# Designing a minibinder against a Flavobacterium caeni repeat protein

A helical surface that mixes hydrocarbon side chains with polar and charged ones poses a problem of fit: a binder has to cover the oily parts while leaving the polar groups with either water or a partner. Here that surface belongs to a tetratricopeptide repeat-containing protein from Flavobacterium caeni, and the sequence may represent just one domain.

Target: MAGDLQNFPVLLAKIHLATAAIQTTQARYTDADKNYDAAWTILQRNQLEQSTIAAEALHGKGMVALQQRKYGLAETMFNQVLSFPLVDRYTKAST

Starting minibinder, 87 residues: DSDEIKKKIREAREAADNFIKNAGSMTKEEMAEQAITLAEALMEMFDEDDEDDDDDKDDSEEIIKLIVEAAAIVLAILEALEKAVKS

The two are predicted to dock like this:
Amino acid sequence: MAGDLQNFPVLLAKIHLATAAIQTTQARYTDADKNYDAAWTILQRNQLEQSTIAAEALHGKGMVALQQRKYGLAETMFNQVLSFPLVDRYTKAST
Amino acid sequence: DSDEIKKKIREAREAADNFIKNAGSMTKEEMAEQAITLAEALMEMFDEDDEDDDDDKDDSEEIIKLIVEAAAIVLAILEALEKAVKS
């Protein structure tokens, strides 16, 4: 039951991510960016900003920035995505 | 109250089921627009659900089950469509 409550925010965040991905293919970059931001806000509220789902949100925003030729912003977003697996591996190594 | 929320969730699930039934007769653009509409309807229900968290706890378990089931179906539709439009 407690796990089901935490599953709502994750499912909703994933719905935002998938919607944004479709909107990006439609060149609806403003709408896509709003959905990526919504997913990020949900994950932040639920202490999931270091999760793989949060990395997907940042990657998506990077792709939107790339499609808009905002290369500096895209690079910043992709660099943040790359840092996620290293944090997880560091945590595992400490056990 | 909680009956209204359950009704909205069941309507969203029915809309998702109808989407699946009619998918073969729709263009990719039509599918994308309807799938986004389904997703937005569900997103609004989550915001309303936050406002109604102070309601009767006896119904909370059924509401959670219904919205998780509806969200899972809508997410499956969106992910399948995302894969199809990116191919």

None of these binders has been made or assayed, so all structures and binding effects are predictions.

The binder meets the target with its second and third helices. Each trial applies edits to the parent sequence, meaning the best design so far, and is compared with it. Edited positions always belong to the binder.

## Helix 2 opposite target H16 and T19

Trial 1 changes M to Q at position 43, E to K at 61 and I to S at 64, and is predicted to diminish binding. Binder M43 lies against target I15, H16 and T19, whereas glutamine keeps only H16, to which it hydrogen bonds. Serine still meets target L5, and position 61 has no lasting contact either way. Lost hydrophobic surface may outweigh the new bond.

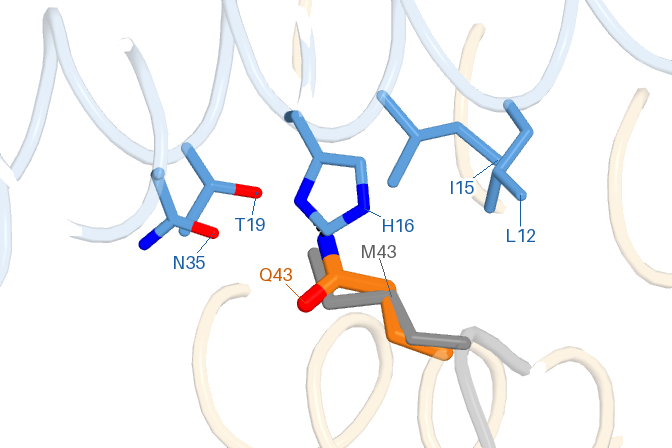
M to Q at position 43, with the old side chain gray, the new one orange, and target residues including I15, H16 and T19 blue. Throughout, dashed lines are the polar contacts of just the one model drawn; the description keeps to bonds found in a majority of the models.

Trial 2 changes M to I at position 43, D to L at 50 and E to G at 61. The predicted effect is positive. Isoleucine retains target I15 and H16, leucine grazes target L12 where aspartate had no steady partner, and position 61 stays free. Shedding two acids near an oily surface may help, though no edit can be credited alone. All three enter the parent sequence.

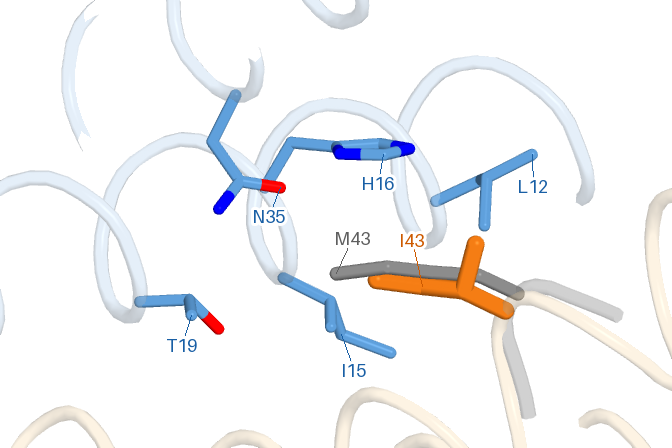
M to I at position 43, beside target I15, H16 and T19.

With I to F at position 36 and L to M at 50, trial 3 leaves predicted binding essentially unchanged. The ring keeps target T19 and I22 and adds Q23 and Q26, but position 50 loses target L12 and binder I43 loses target I15. Gains and losses may cancel, and neither edit is kept.

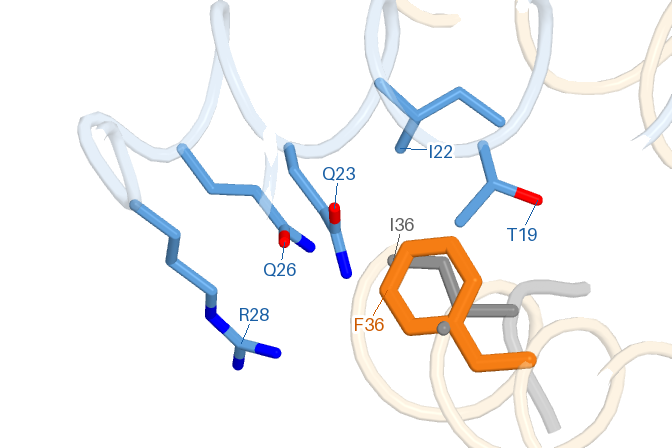
I to F at position 36, with target T19, I22, Q23 and Q26.

## The central patch around target F8, L11 and I15

Trial 4 pairs I to Y at position 43 with L to V at 75 and is computed to be strongly unfavorable. In the parent sequence, I43 meets target I15 and H16, while L75 covers target L11, K14 and I15. The variant cannot be placed reliably, so crowding by tyrosine and a gap left by valine are only possibilities.

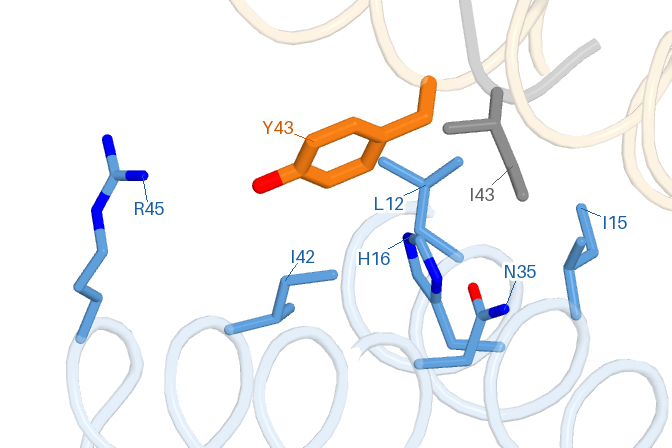
I to Y at position 43, near target L12, I15 and H16.

Trial 5, V to W at position 68 and A to L at 71, is predicted to destabilize the complex greatly. Position 68 adds target L11 to its contact with F8, and position 71 spreads from target L11 to L12 and I15 as well. Further along, however, binder L81 loses target I22. The extra bulk may prop the helices apart.

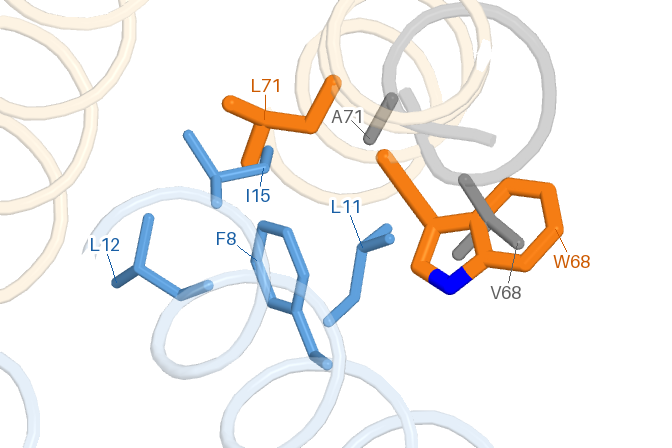
V to W at position 68 and A to L at 71, with target F8, L11, L12 and I15.

In trial 6, F to K at position 46 and E to Q at 79 are together predicted to boost binding. Lysine gives up the ring's contacts with target F8 and L12, while binder L50 and A71 now reach F8. Position 79 skims target A18 before and after. Repacking or the binder's reduced negative charge could be responsible. Both edits are carried forward.

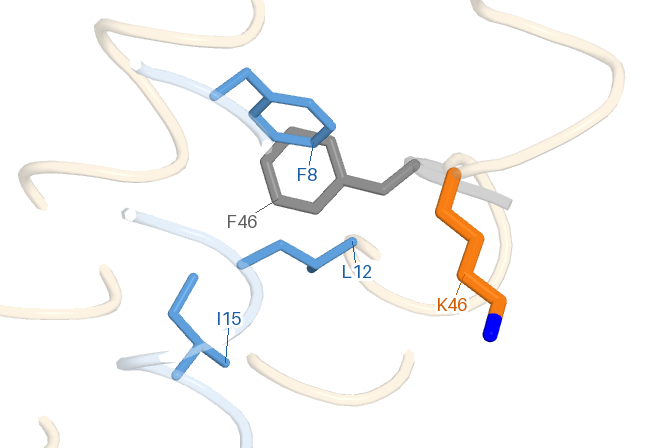
F to K at position 46, beside target F8, L12 and I15.

Trial 7 introduces G to W at position 61 and L to E at 75, with a sharply negative predicted effect. Glycine only brushes target M1, but leucine rests on target K14 and I15. No dependable bound arrangement emerges for the variant. Burying a carboxylate against I15 could be costly even with a lysine nearby, although tryptophan may contribute too.

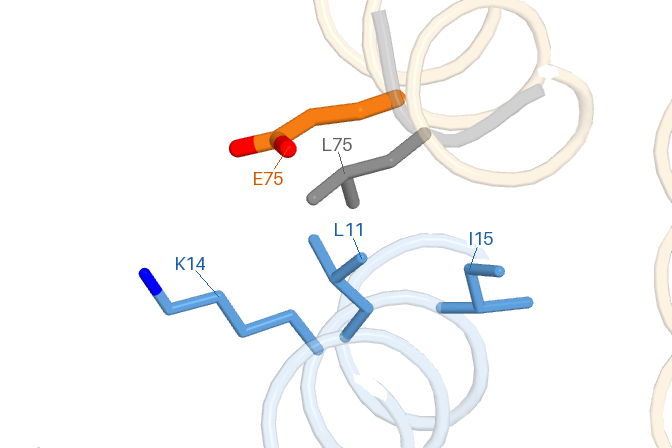
L to E at position 75, overlaid on the parent pose, with target L11, K14 and I15.

Trial 8 changes A to Q at position 39 and D to E at 47, and is predicted to diminish binding markedly. Alanine lightly touches target I15 and T19; glutamine presses against both and hydrogen bonds to target H16 and N35. Position 47 remains unengaged. Binder K46 replaces L50 on target F8, and binder E82 approaches the like-charged target E56. The added bonds may come at the price of a shifted interface.

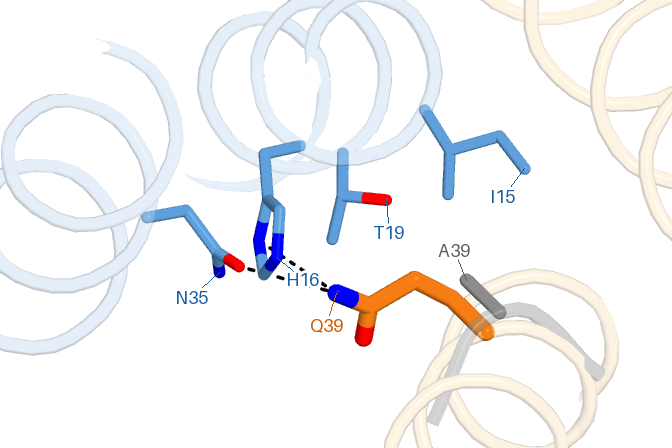
A to Q at position 39, among target I15, H16, T19 and N35.

Trial 9 combines I to Y at position 43 with I to D at 67 and is computed to be highly unfavorable. The isoleucines contact target H16 and F8 respectively, and the variant has no trustworthy placement. Aspartate is a poor partner for an aromatic face, but tyrosine, shared with trial 4, is also suspect.

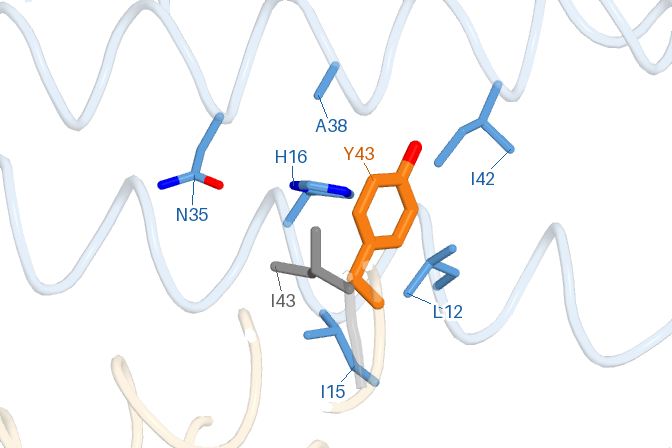
I to Y at position 43, superimposed on the parent pose near target L12, I15 and H16.

## The ends of the site, from target M1 to R28

Trial 10 makes the edit I to K at position 64 along with V to K at 68. The pair is predicted to destabilize the complex severely. Both original residues touch target D4, with position 64 also on target L5 and 68 on target F8. The variant's binding mode is uncertain, but any attraction to D4 probably fails to repay placing charges on this oily patch.

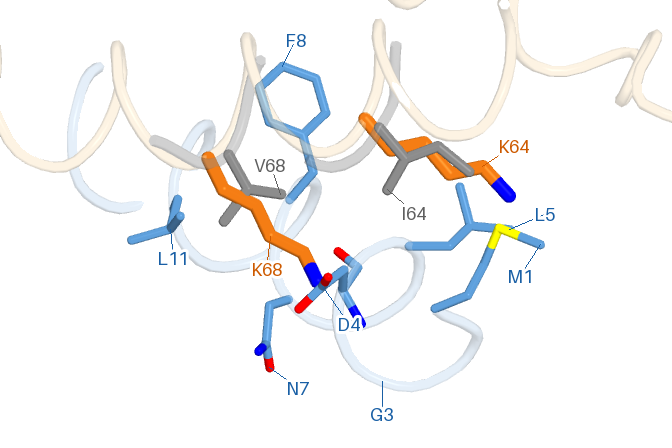
I to K at position 64 and V to K at 68, laid onto the parent pose, with target D4, L5 and F8.

For trial 11, E to Q at position 33 and A to V at 39, the predicted effect is strongly negative. Binder E33 forms a salt bridge with target R28 and a hydrogen bond to Q26, while binder A39 sits by target I15 and T19. Glutamine cannot form a salt bridge and valine may crowd its neighbors, but without a reliable model of the variant the cause stays open.

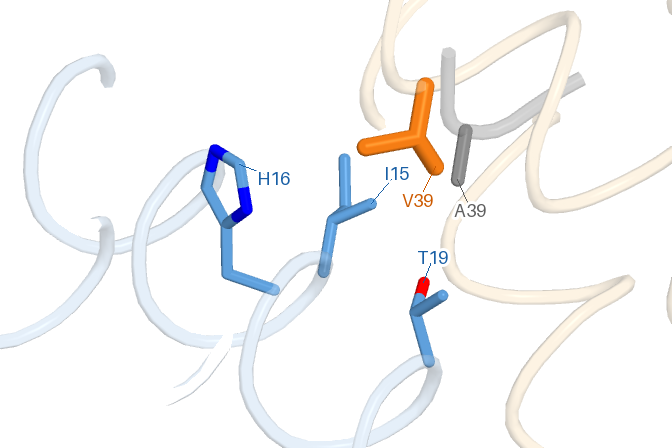
A to V at position 39, near target I15, H16 and T19.

Trial 12 changes G to K at position 61 and V to I at 85, and is predicted to stabilize the complex. Lysine lies against target M1, which glycine scarcely reaches. Isoleucine keeps the contact with target T25, and binder L78 gains target A18. Longer side chains at both ends may seat helix 3 more fully. Both edits join the parent sequence.

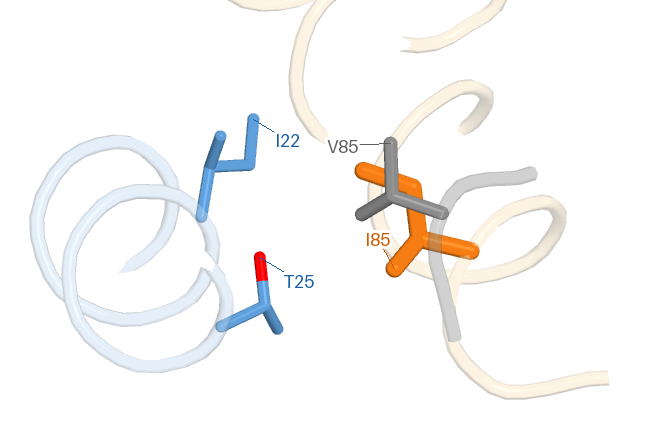
V to I at position 85, beside target I22 and T25.

## Packing along the paired helices

Trial 13 brings L to M at position 50, K to R at 61 and L to F at 78, a set computed to be very unfavorable. In the parent sequence, position 50 meets target F8, 61 meets target M1, and 78 meets target I15 and A18. The variant finds no convincing placement. A rigid ring may not fit at 78, though that edit is not isolated.

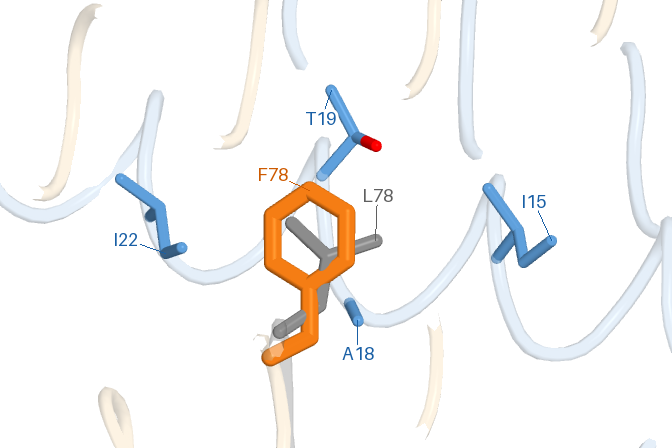
L to F at position 78, with target I15, A18, T19 and I22.

In trial 14, K to I at position 46 and D to E at 47 have a roughly neutral predicted effect. Lysine by now touches target L12, and isoleucine adds F8, but binder L50 and A71 both lose that ring. Position 47 still has no steady partner. The contacts seem largely redistributed, and the parent sequence stands.

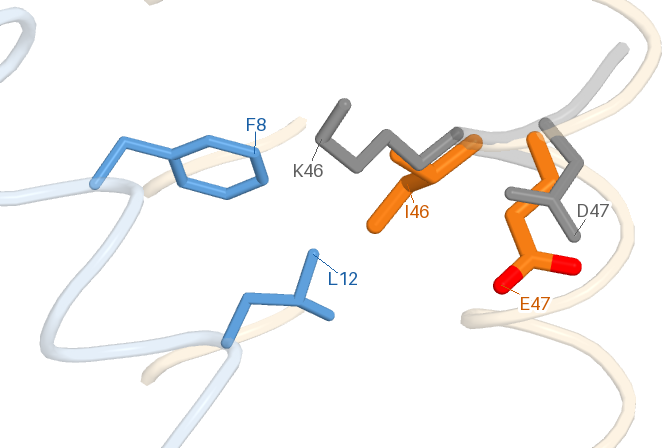
K to I at position 46 and D to E at 47, with target F8 and L12.

Trial 15 changes E to D at position 33, V to S at 68 and A to S at 71, and is predicted to diminish binding greatly. The shorter acid trades the salt bridge with target R28 for a hydrogen bond to Q26. Binder S68 only grazes target F8 and L11, where valine sat firmly on F8, and position 71 keeps target L11 but loses F8. Both the ion pair and the lost packing may matter.

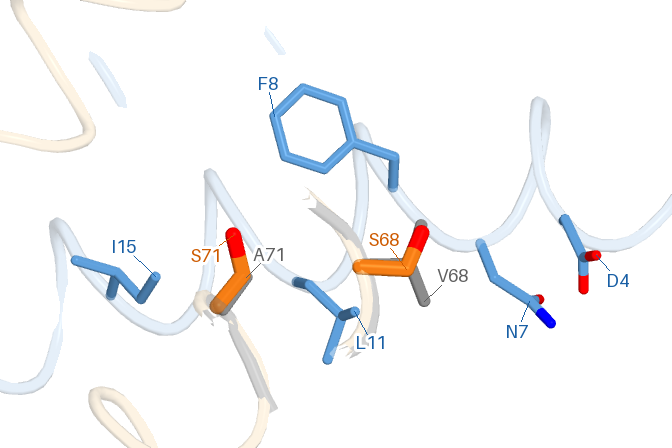
V to S at position 68 and A to S at 71, near target F8 and L11.

## The surface from target H16 to Q26

The predicted effect of trial 16, A to G at position 32, I to L at 67 and E to Q at 82, is negative. Position 32 still brushes target I22 and Q26, 67 stays on target F8, and 82 stays on target A21. The contacts do not explain the result, though glycine may loosen helix 2.

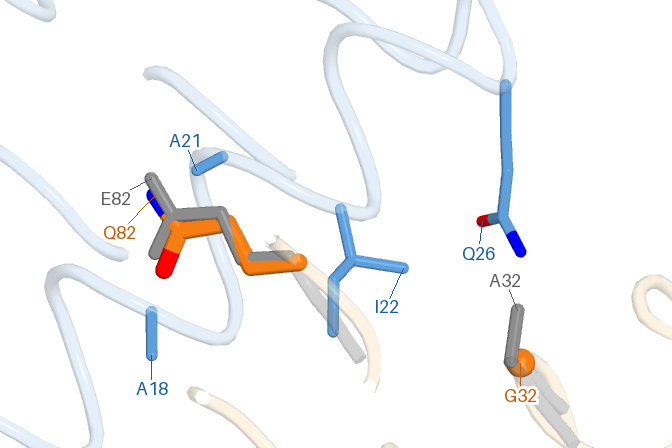
E to Q at position 82 and A to G at 32, with target A21, I22 and Q26.

Trial 17 changes I to Q at position 43, K to V at 61 and E to V at 82, and is computed to be unfavorable. Glutamine adds a hydrogen bond to the existing contact with target H16, position 61 stays on target M1, and 82 moves from target A21 to A18 and I22. As in trial 1, the bond may not repay stripping water from an amide, but the other edits could be responsible.

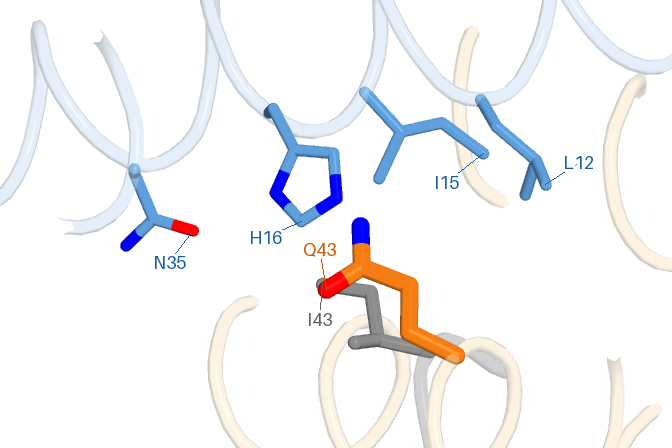
I to Q at position 43, near target L12, I15 and H16.

## The whole interface

The best design is the one from trial 12, predicted to bind far better than the start through a confidently modelled interface. Its net edits are M to I at position 43, F to K at 46, D to L at 50, E to K at 61, E to Q at 79 and V to I at 85.

Final design: DSDEIKKKIREAREAADNFIKNAGSMTKEEMAEQAITLAEALIEMKDEDLEDDDDDKDDSKEIIKLIVEAAAIVLAILQALEKAIKS

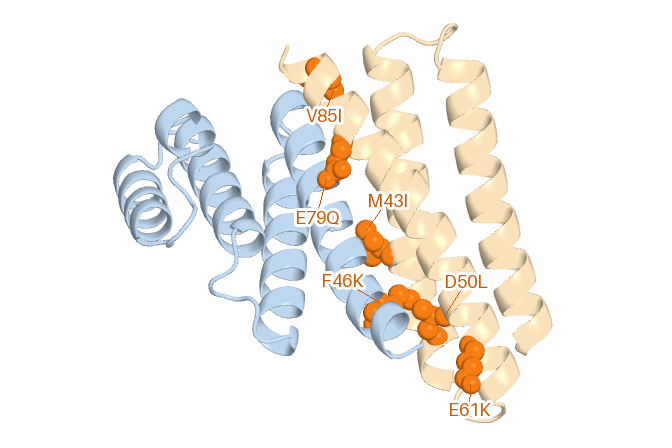
The final complex, with the target pale blue, the binder pale orange and side chains that differ from the start as orange spheres.

The predictions favor a continuous aliphatic face of moderate bulk. Binder L50, I64, I67, V68 and A71 cover the patch around target L5, F8 and L11. Binder I43, L75 and L78 cover the stretch from target K14 to A18, and binder I36 and L81 meet target I22. At the ends, the favored design has a glutamate at 33 that reaches target R28, lysine at 61 against target M1, and isoleucine at 85 against target T25. Position 46 accepts either lysine or isoleucine.

Because every trial combines edits, rules for single positions remain inferences. The predictions favor keeping alanine at 39 and 71, avoiding charge at 64, 67, 68 and 75, and avoiding aromatic rings at 43, 68 and 78. They also favor preserving the existing packing over adding glutamine hydrogen bonds to target H16.